Mutations in a nanobody designed against a BetI-type repressor domain

The target is a BetI-type transcriptional repressor C-terminal domain-containing protein from Actinomycetes.

Target sequence: MLPLRPDARATSRMNAAYVLEAMHDPTLQRQVGIGLREGRAMVGRLIRQALEDGHMPADRDPDIETDLILALTGFATLIELDVVEPQAALAAIDQHLDRLFRPAA

Starting nanobody, numbered sequentially along the chain: EVQLQESGGGLVQAGGSLRLSCAASGSLDNVLFAGWYRQAPGKQREVVAVILRAGRTLYVDSVKGRFTISRDNAKNTVYLQMNSLKPEDTAVYYCNVVELSPGPVAEWGKGTLVTVSS

Backbone model:
């Protein structure tokens, strides 16, 4: 399997093309994984704080909700491939986040 | 990926106010949410306030009613207005965003120091 062409921007940002290039370079793969884990932790702290503060129903699993937010960023690949229009992806994300951050009725 | 620069920190007496700015190098239109975080010496970085792309705001209980997060997309800037400051608010304050691309990757800057004296 041939490596993807290096992207000079990859050292200062984490994007879909950078992640794909990292799959073929063990050192870069480790570095990308560290950054994504830290980003997951940042979102997880937000979700746990929001749950604790009553900004979502008390029965939500914070790890699941964190990983659903991570999954929403997968729209970037669908947009790049012209499967989903950017505005439709953003509308779906906005609706999900508005529903997520509602206390139980 | 937007680059972020925090500013507006300083030394202030308890009860005082500061306004922090987080200037982005590019558009905030695809930012899913933006937040202010803080880290006191010897503590973990904690969430202070978050603003969602659609405008809803969330605050940690210890700052609710005192701090206001806002966003000006025309200026590519996120703000934190801090009123009624207390010594326990002393920390280095960081901003961060979650963009649609590259997603939830945290790249923390140097932050801006807020010191609240009693």
């Amino acid at each position: 399997m041939l490596p993807l062409r290096p992207d000079a921007r990859a050292t200062s940002r984490m994007n879909a093309a950078y992640v794909l290039e990292a799959m073929h370079d063990p050192t870069l793969q480790r570095q990308v994984g560290i950054g994504l884990r830290e980003g997951r932790a940042m979102v997880g702290r937000l979700i746990r704080q929001a749950l604790e503060d009553g900004h979502m129903p008390a029965d939500r699993d914070p790890d699941i909700e964190t990983d659903l937010i991570l999954a929403l960023t997968g729209f970037a690949t669908l947009i790049e491939l012209d499967v989903v229009e950017p505005q439709a992806a953003l509308a779906a994300i906005d609706q999900h986040l508005d529903r997520l951050f509602r206390p139980a009725a | 990926e937007v680059q972020l620069q925090e500013s507006g920190g300083g030394l202030v007496q308890a009860g005082g106010s500061l306004r922090l700015s987080c200037a982005a190098s590019g558009s905030l239109d695809n930012v899913l949410f933006a937040g202010w975080y803080r880290q006191a010496p010897g503590k973990q970085r904690e969430v202070v306030a978050v603003i969602l792309r659609a405008g809803r705001t969330l605050y940690v209980d210890s700052v609710k009613g005192r701090f206001t997060i806002s966003r000006d997309n025309a200026k590519n800037t996120v703000y934190l207005q801090m009123n009624s400051l207390k010594p326990e608010d002393t920390a280095v304050y960081y901003c961060n965003v979650v963009e649609l691309s590259p997603g939830p990757v945290a790249e923390w800057g140097k932050g801006t120091l807020v010191t609240v004296s009693s």

Every structure and outcome here is a model's prediction, untested by experiment.

Does the R53S variant lose affinity for the target?

Result: Yes, predicted affinity is lost. In the binder's CDR2, Arg53 forms a salt bridge with target Asp94 and lies against target Leu90. Serine still hydrogen-bonds to Asp94, but the pose shifts, and a short, neutral side chain probably cannot replace both charge and reach.

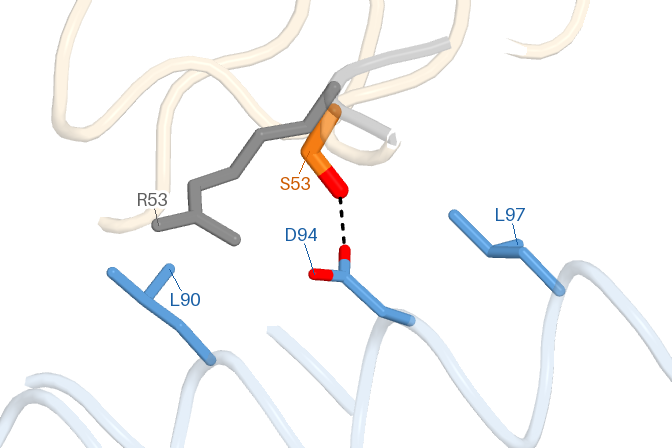
R53S near target Leu90, Asp94 and Leu97, with the old side chain gray, the new one orange and target residues blue. Dashes in these pictures mark polar contacts in a single prediction; a bond that most other predictions lack is treated as absent in the text.

Would R53Y likely compromise the binder's hold on the target?

Result: Yes, the predicted hold is far weaker. Tyrosine keeps the contact with target Leu90 but offers Asp94 neither salt bridge nor hydrogen bond, and the pose shifts. With the serine result, this suggests that pairing with Asp94 matters more than bulk.

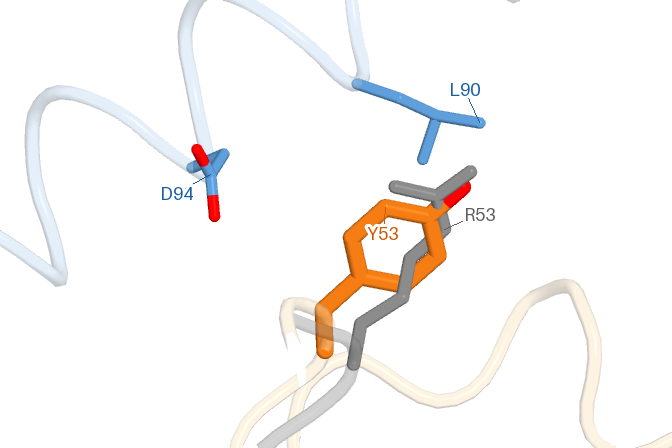
R53Y beside target Leu90 and Asp94.

State whether L32F is favourable or unfavourable for binding.

Result: Neither; it looks neutral in the model. In CDR1, Leu32 touches target Ile93, and phenylalanine also reaches Leu72 and Thr73. The pose shifts and binder Ala106 leaves target Met42, perhaps offsetting that gain. The starting design remains the parent.

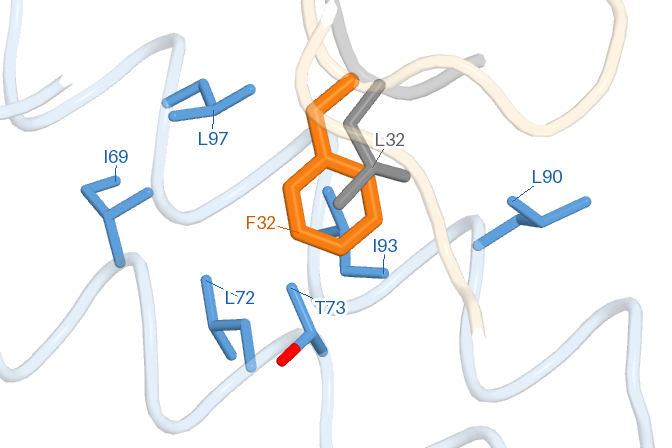
L32F among target Leu72, Thr73 and Ile93.

Does the L32Y+L52E variant retain less affinity than the parent?

Result: Yes, it is predicted to retain far less. The model cannot place this binder reliably, so its contacts are unknown. Glutamate brings a charge where CDR2 Leu52 met hydrophobic target Leu97 and Phe101, a plausible cost, but its effect cannot be separated from the tyrosine's.

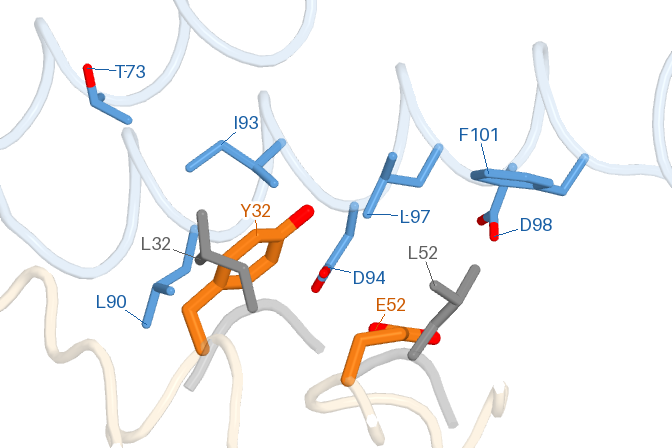
L32Y+L52E with target Ile93, Leu97 and Phe101.

How would V97G+G103F change the binder's engagement with the target?

Result: It strengthens predicted engagement, and the variant becomes the parent. In CDR3, Gly103 only brushed target Thr73, whereas phenylalanine settles against Val19. Binder Ser101 also gains a backbone hydrogen bond with Thr73. Position 97 grazes target Met42 either way. The new hydrophobic contact is a tempting explanation, but neither mutation is tried alone.

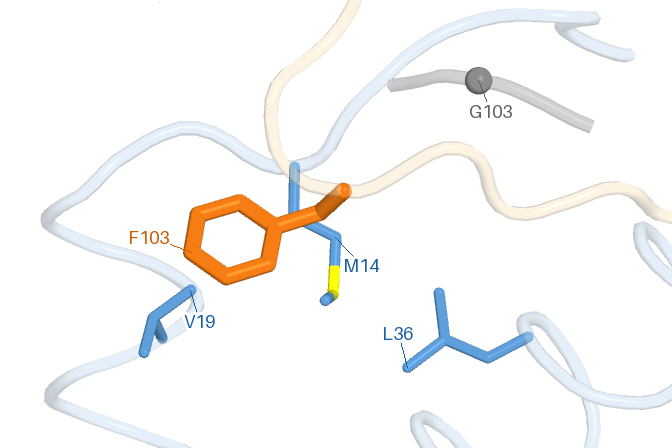
G103F near target Met14, Val19 and Leu36, with the old binder laid onto the new pose.

Does E107I disrupt the binder's association with the target?

Result: Yes, predicted association is weakened. Neither glutamate nor isoleucine at this CDR3 position makes a lasting target contact. The backbone bond between binder Ser101 and target Thr73 disappears, but the contacts give no clear cause.

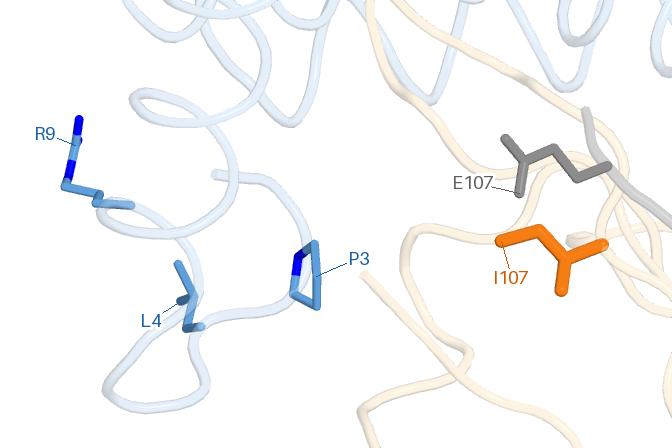
E107I with target Pro3, Leu4 and Arg9.

Does the Y59W variant lose affinity for the target?

Result: No, predicted affinity is about the same, and the parent stays. Both aromatic residues make a backbone hydrogen bond to target His55, which plausibly leaves this CDR2 side chain little direct role.

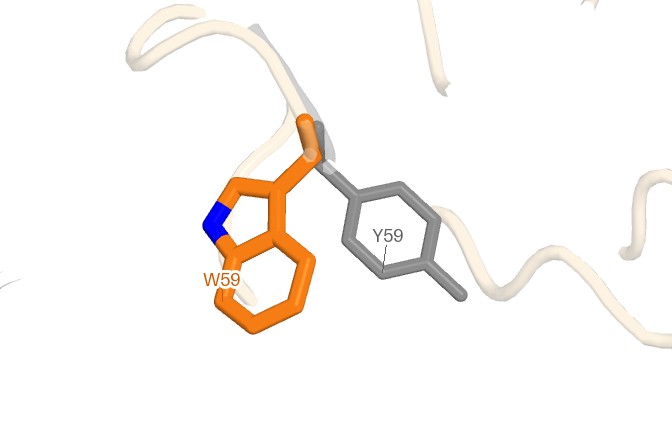
Y59W, with no target residue close enough to be drawn.

Would L100R likely compromise the binder's hold on the target?

Result: Yes, the modelled hold loosens greatly. CDR3 Leu100 rests against target Thr73 and Ile93, while arginine moves over to Ala76 and Ile79. It finds no acidic partner there, and this largely nonpolar surface probably suits a charge poorly.

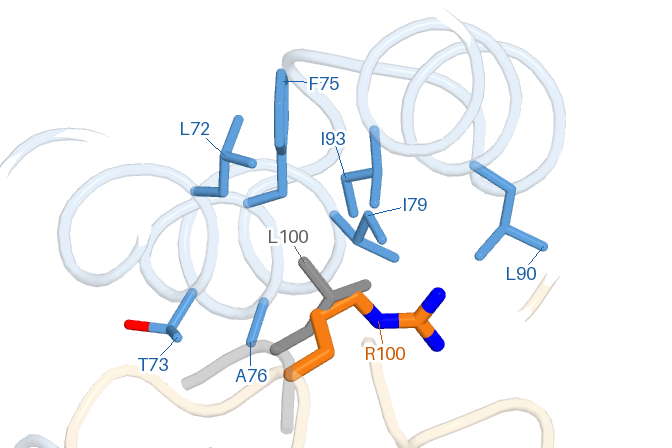
L100R among target Thr73, Ala76, Ile79 and Ile93.

State whether V105H is favourable or unfavourable for binding.

Result: Neither; the prediction is neutral, so valine stays. CDR3 Val105 lies across target Gly35 and Leu36, and histidine keeps only Gly35. The Leu36 contact seems dispensable here.

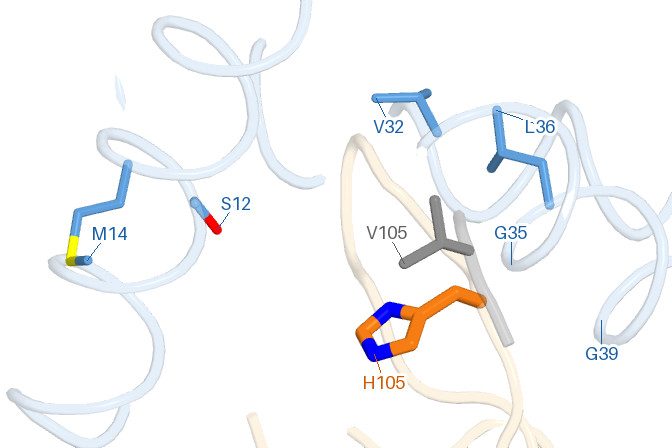
V105H beside target Gly35 and Leu36.

Does the L58I variant retain less affinity than the parent?

Result: No, it is predicted to hold more and becomes the parent. Both CDR2 side chains touch target His55 and Phe101. The gain appears nearby, where binder Asp61 now meets target Asp53 and forms a backbone hydrogen bond. Isoleucine's branching close to the backbone may seat this stretch better.

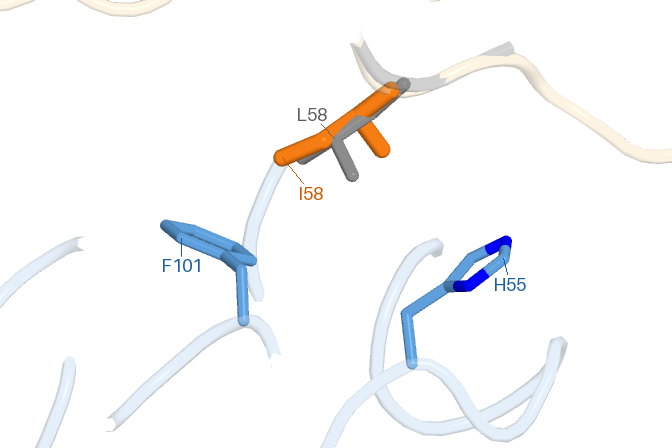
L58I beside target His55 and Phe101.

How would V50G+I58L change the binder's engagement with the target?

Result: It greatly weakens predicted engagement. In CDR2, glycine gives up most of Val50's contact with target Leu46. The restored Leu58 reaches target Leu46 and Ala50 as well as His55 and Phe101, but binder Asp61 loses its bond to target Asp53. Leucine already trailed isoleucine, and removing the valine side chain probably adds to the loss.

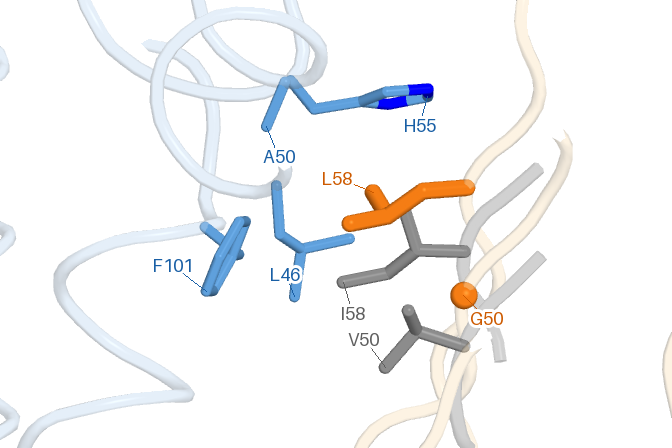
V50G+I58L with target Leu46, Ala50, His55 and Phe101.

Does V50I disrupt the binder's association with the target?

Result: Yes, predicted association suffers. Isoleucine still touches target Leu46, but binder Tyr37 and Asp61 lose hydrogen bonds to target Met42 and Asp53, and binder Phe33 leaves target Val43. Even one extra carbon may crowd a site that valine fits.

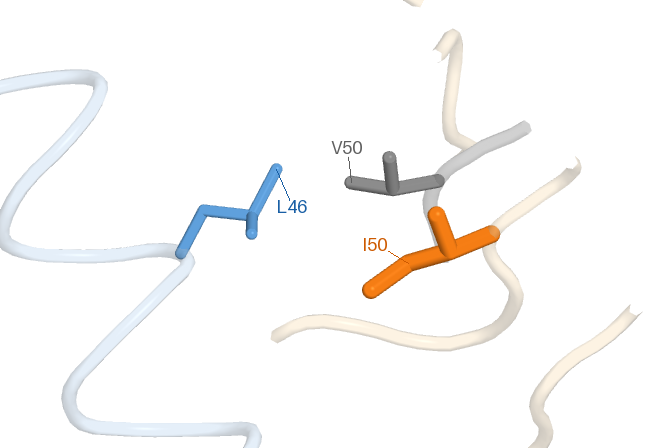
V50I beside target Leu46.

Does the I58T+V105L variant lose affinity for the target?

Result: Yes, modelled affinity falls. Threonine keeps target His55 but loses Phe101, while leucine keeps valine's contacts with target Gly35 and Leu36. The hydrogen bonds from binder Tyr37 and Asp61 vanish again. The smaller, polar threonine is the likelier cause, though it is not tried alone.

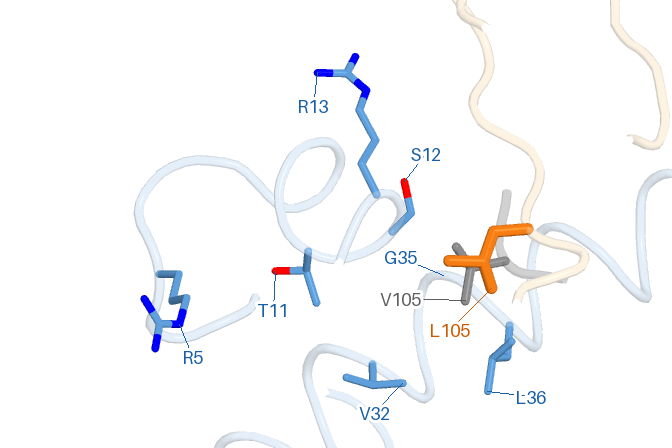
V105L near target Val32, Gly35 and Leu36.

Would N96L likely compromise the binder's hold on the target?

Result: Yes, the predicted hold weakens. At the base of CDR3, both residues touch target Met42, so leucine's hydrophobicity buys no new partner. Binder Asp61 and Arg45 lose backbone hydrogen bonds to target Asp53 and Arg45, suggesting that the framework sits less well.

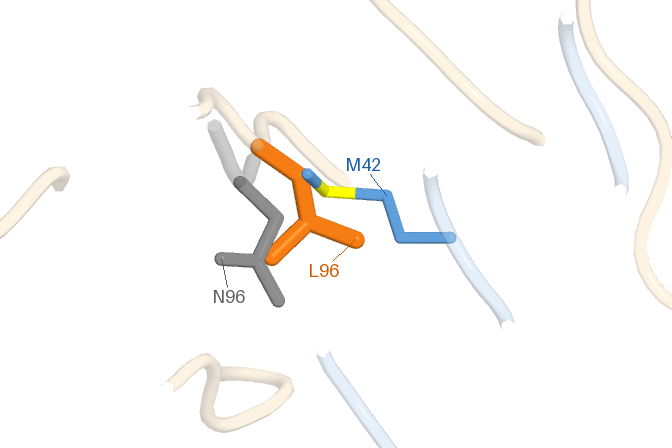
N96L beside target Met42.

State whether Y59V is favourable or unfavourable for binding.

Result: Favourable in the model, and the variant becomes the parent. In this pose, Tyr59 only skims target Asp53 and His55, and valine only skims His55. The contacts do not explain the gain.

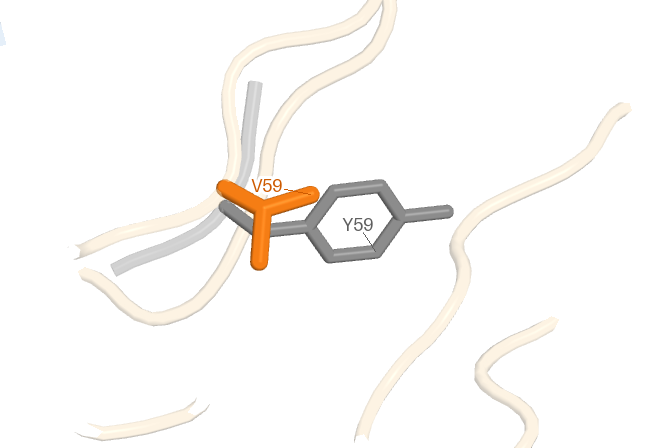
Y59V, with no target residue near enough to be drawn.

Does the E99P variant retain less affinity than the parent?

Result: No, it is predicted to retain about the same, and is not carried forward. Either CDR3 residue only grazes target Thr73. Binder Leu100 trades target Ile93 for Phe75 and Ala76, binder Leu32 gains target Leu72, and binder Ser101 loses its backbone bond with Thr73. These exchanges apparently balance.

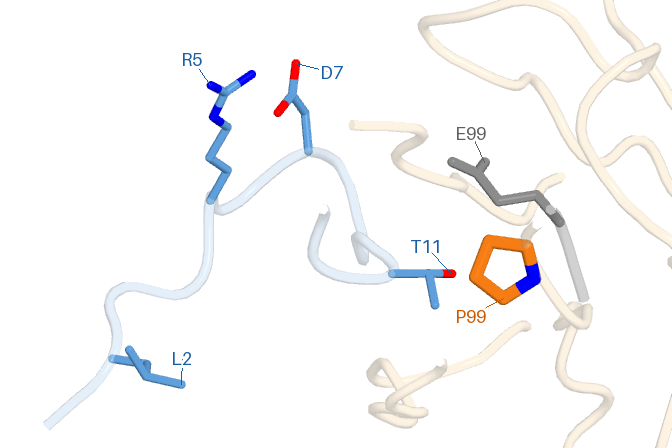
E99P with target Leu2, Arg5, Asp7 and Thr11.

The best design carries L58I+Y59V+V97G+G103F. It is predicted to bind far better than the start, with a confidently modelled interface.

Final sequence: EVQLQESGGGLVQAGGSLRLSCAASGSLDNVLFAGWYRQAPGKQREVVAVILRAGRTIVVDSVKGRFTISRDNAKNTVYLQMNSLKPEDTAVYYCNGVELSPFPVAEWGKGTLVTVSS

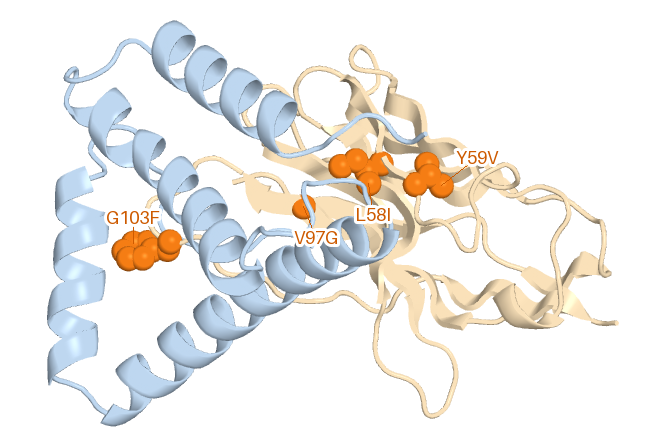
The whole final complex, with the target pale blue, the binder pale orange and side chains that differ from the start as orange spheres.

For this target, the predictions favour a hydrophobic interface edged with matched charges. Binder Arg53 pairs with target Asp94, and neither serine nor tyrosine replaces it. Binder Arg56 pairs with target Asp98, though it is never varied. In CDR2, the preferred nonpolar side chains are valine at 50 against target Leu46 and isoleucine at 58 beside target Phe101, which Leu52 also touches. Valine is preferred at 59 for reasons unclear.

In CDR3, the predictions favour Leu100 against target Thr73 and Ile93, and Phe103 against target Val19, introduced together with Gly97. Asn96 is best kept beside target Met42, which framework Tyr37 and Trp108 also cover. Binder positions 32, 99 and 105 tolerate phenylalanine, proline and histidine respectively, without predicted gain.

The models argue against arginine at binder position 100, isoleucine at 107 and, less certainly, glutamate at 52. They also discourage resizing Val50 or disturbing the backbone bond between binder Asp61 and target Asp53, whose loss repeatedly accompanies weaker predicted binding.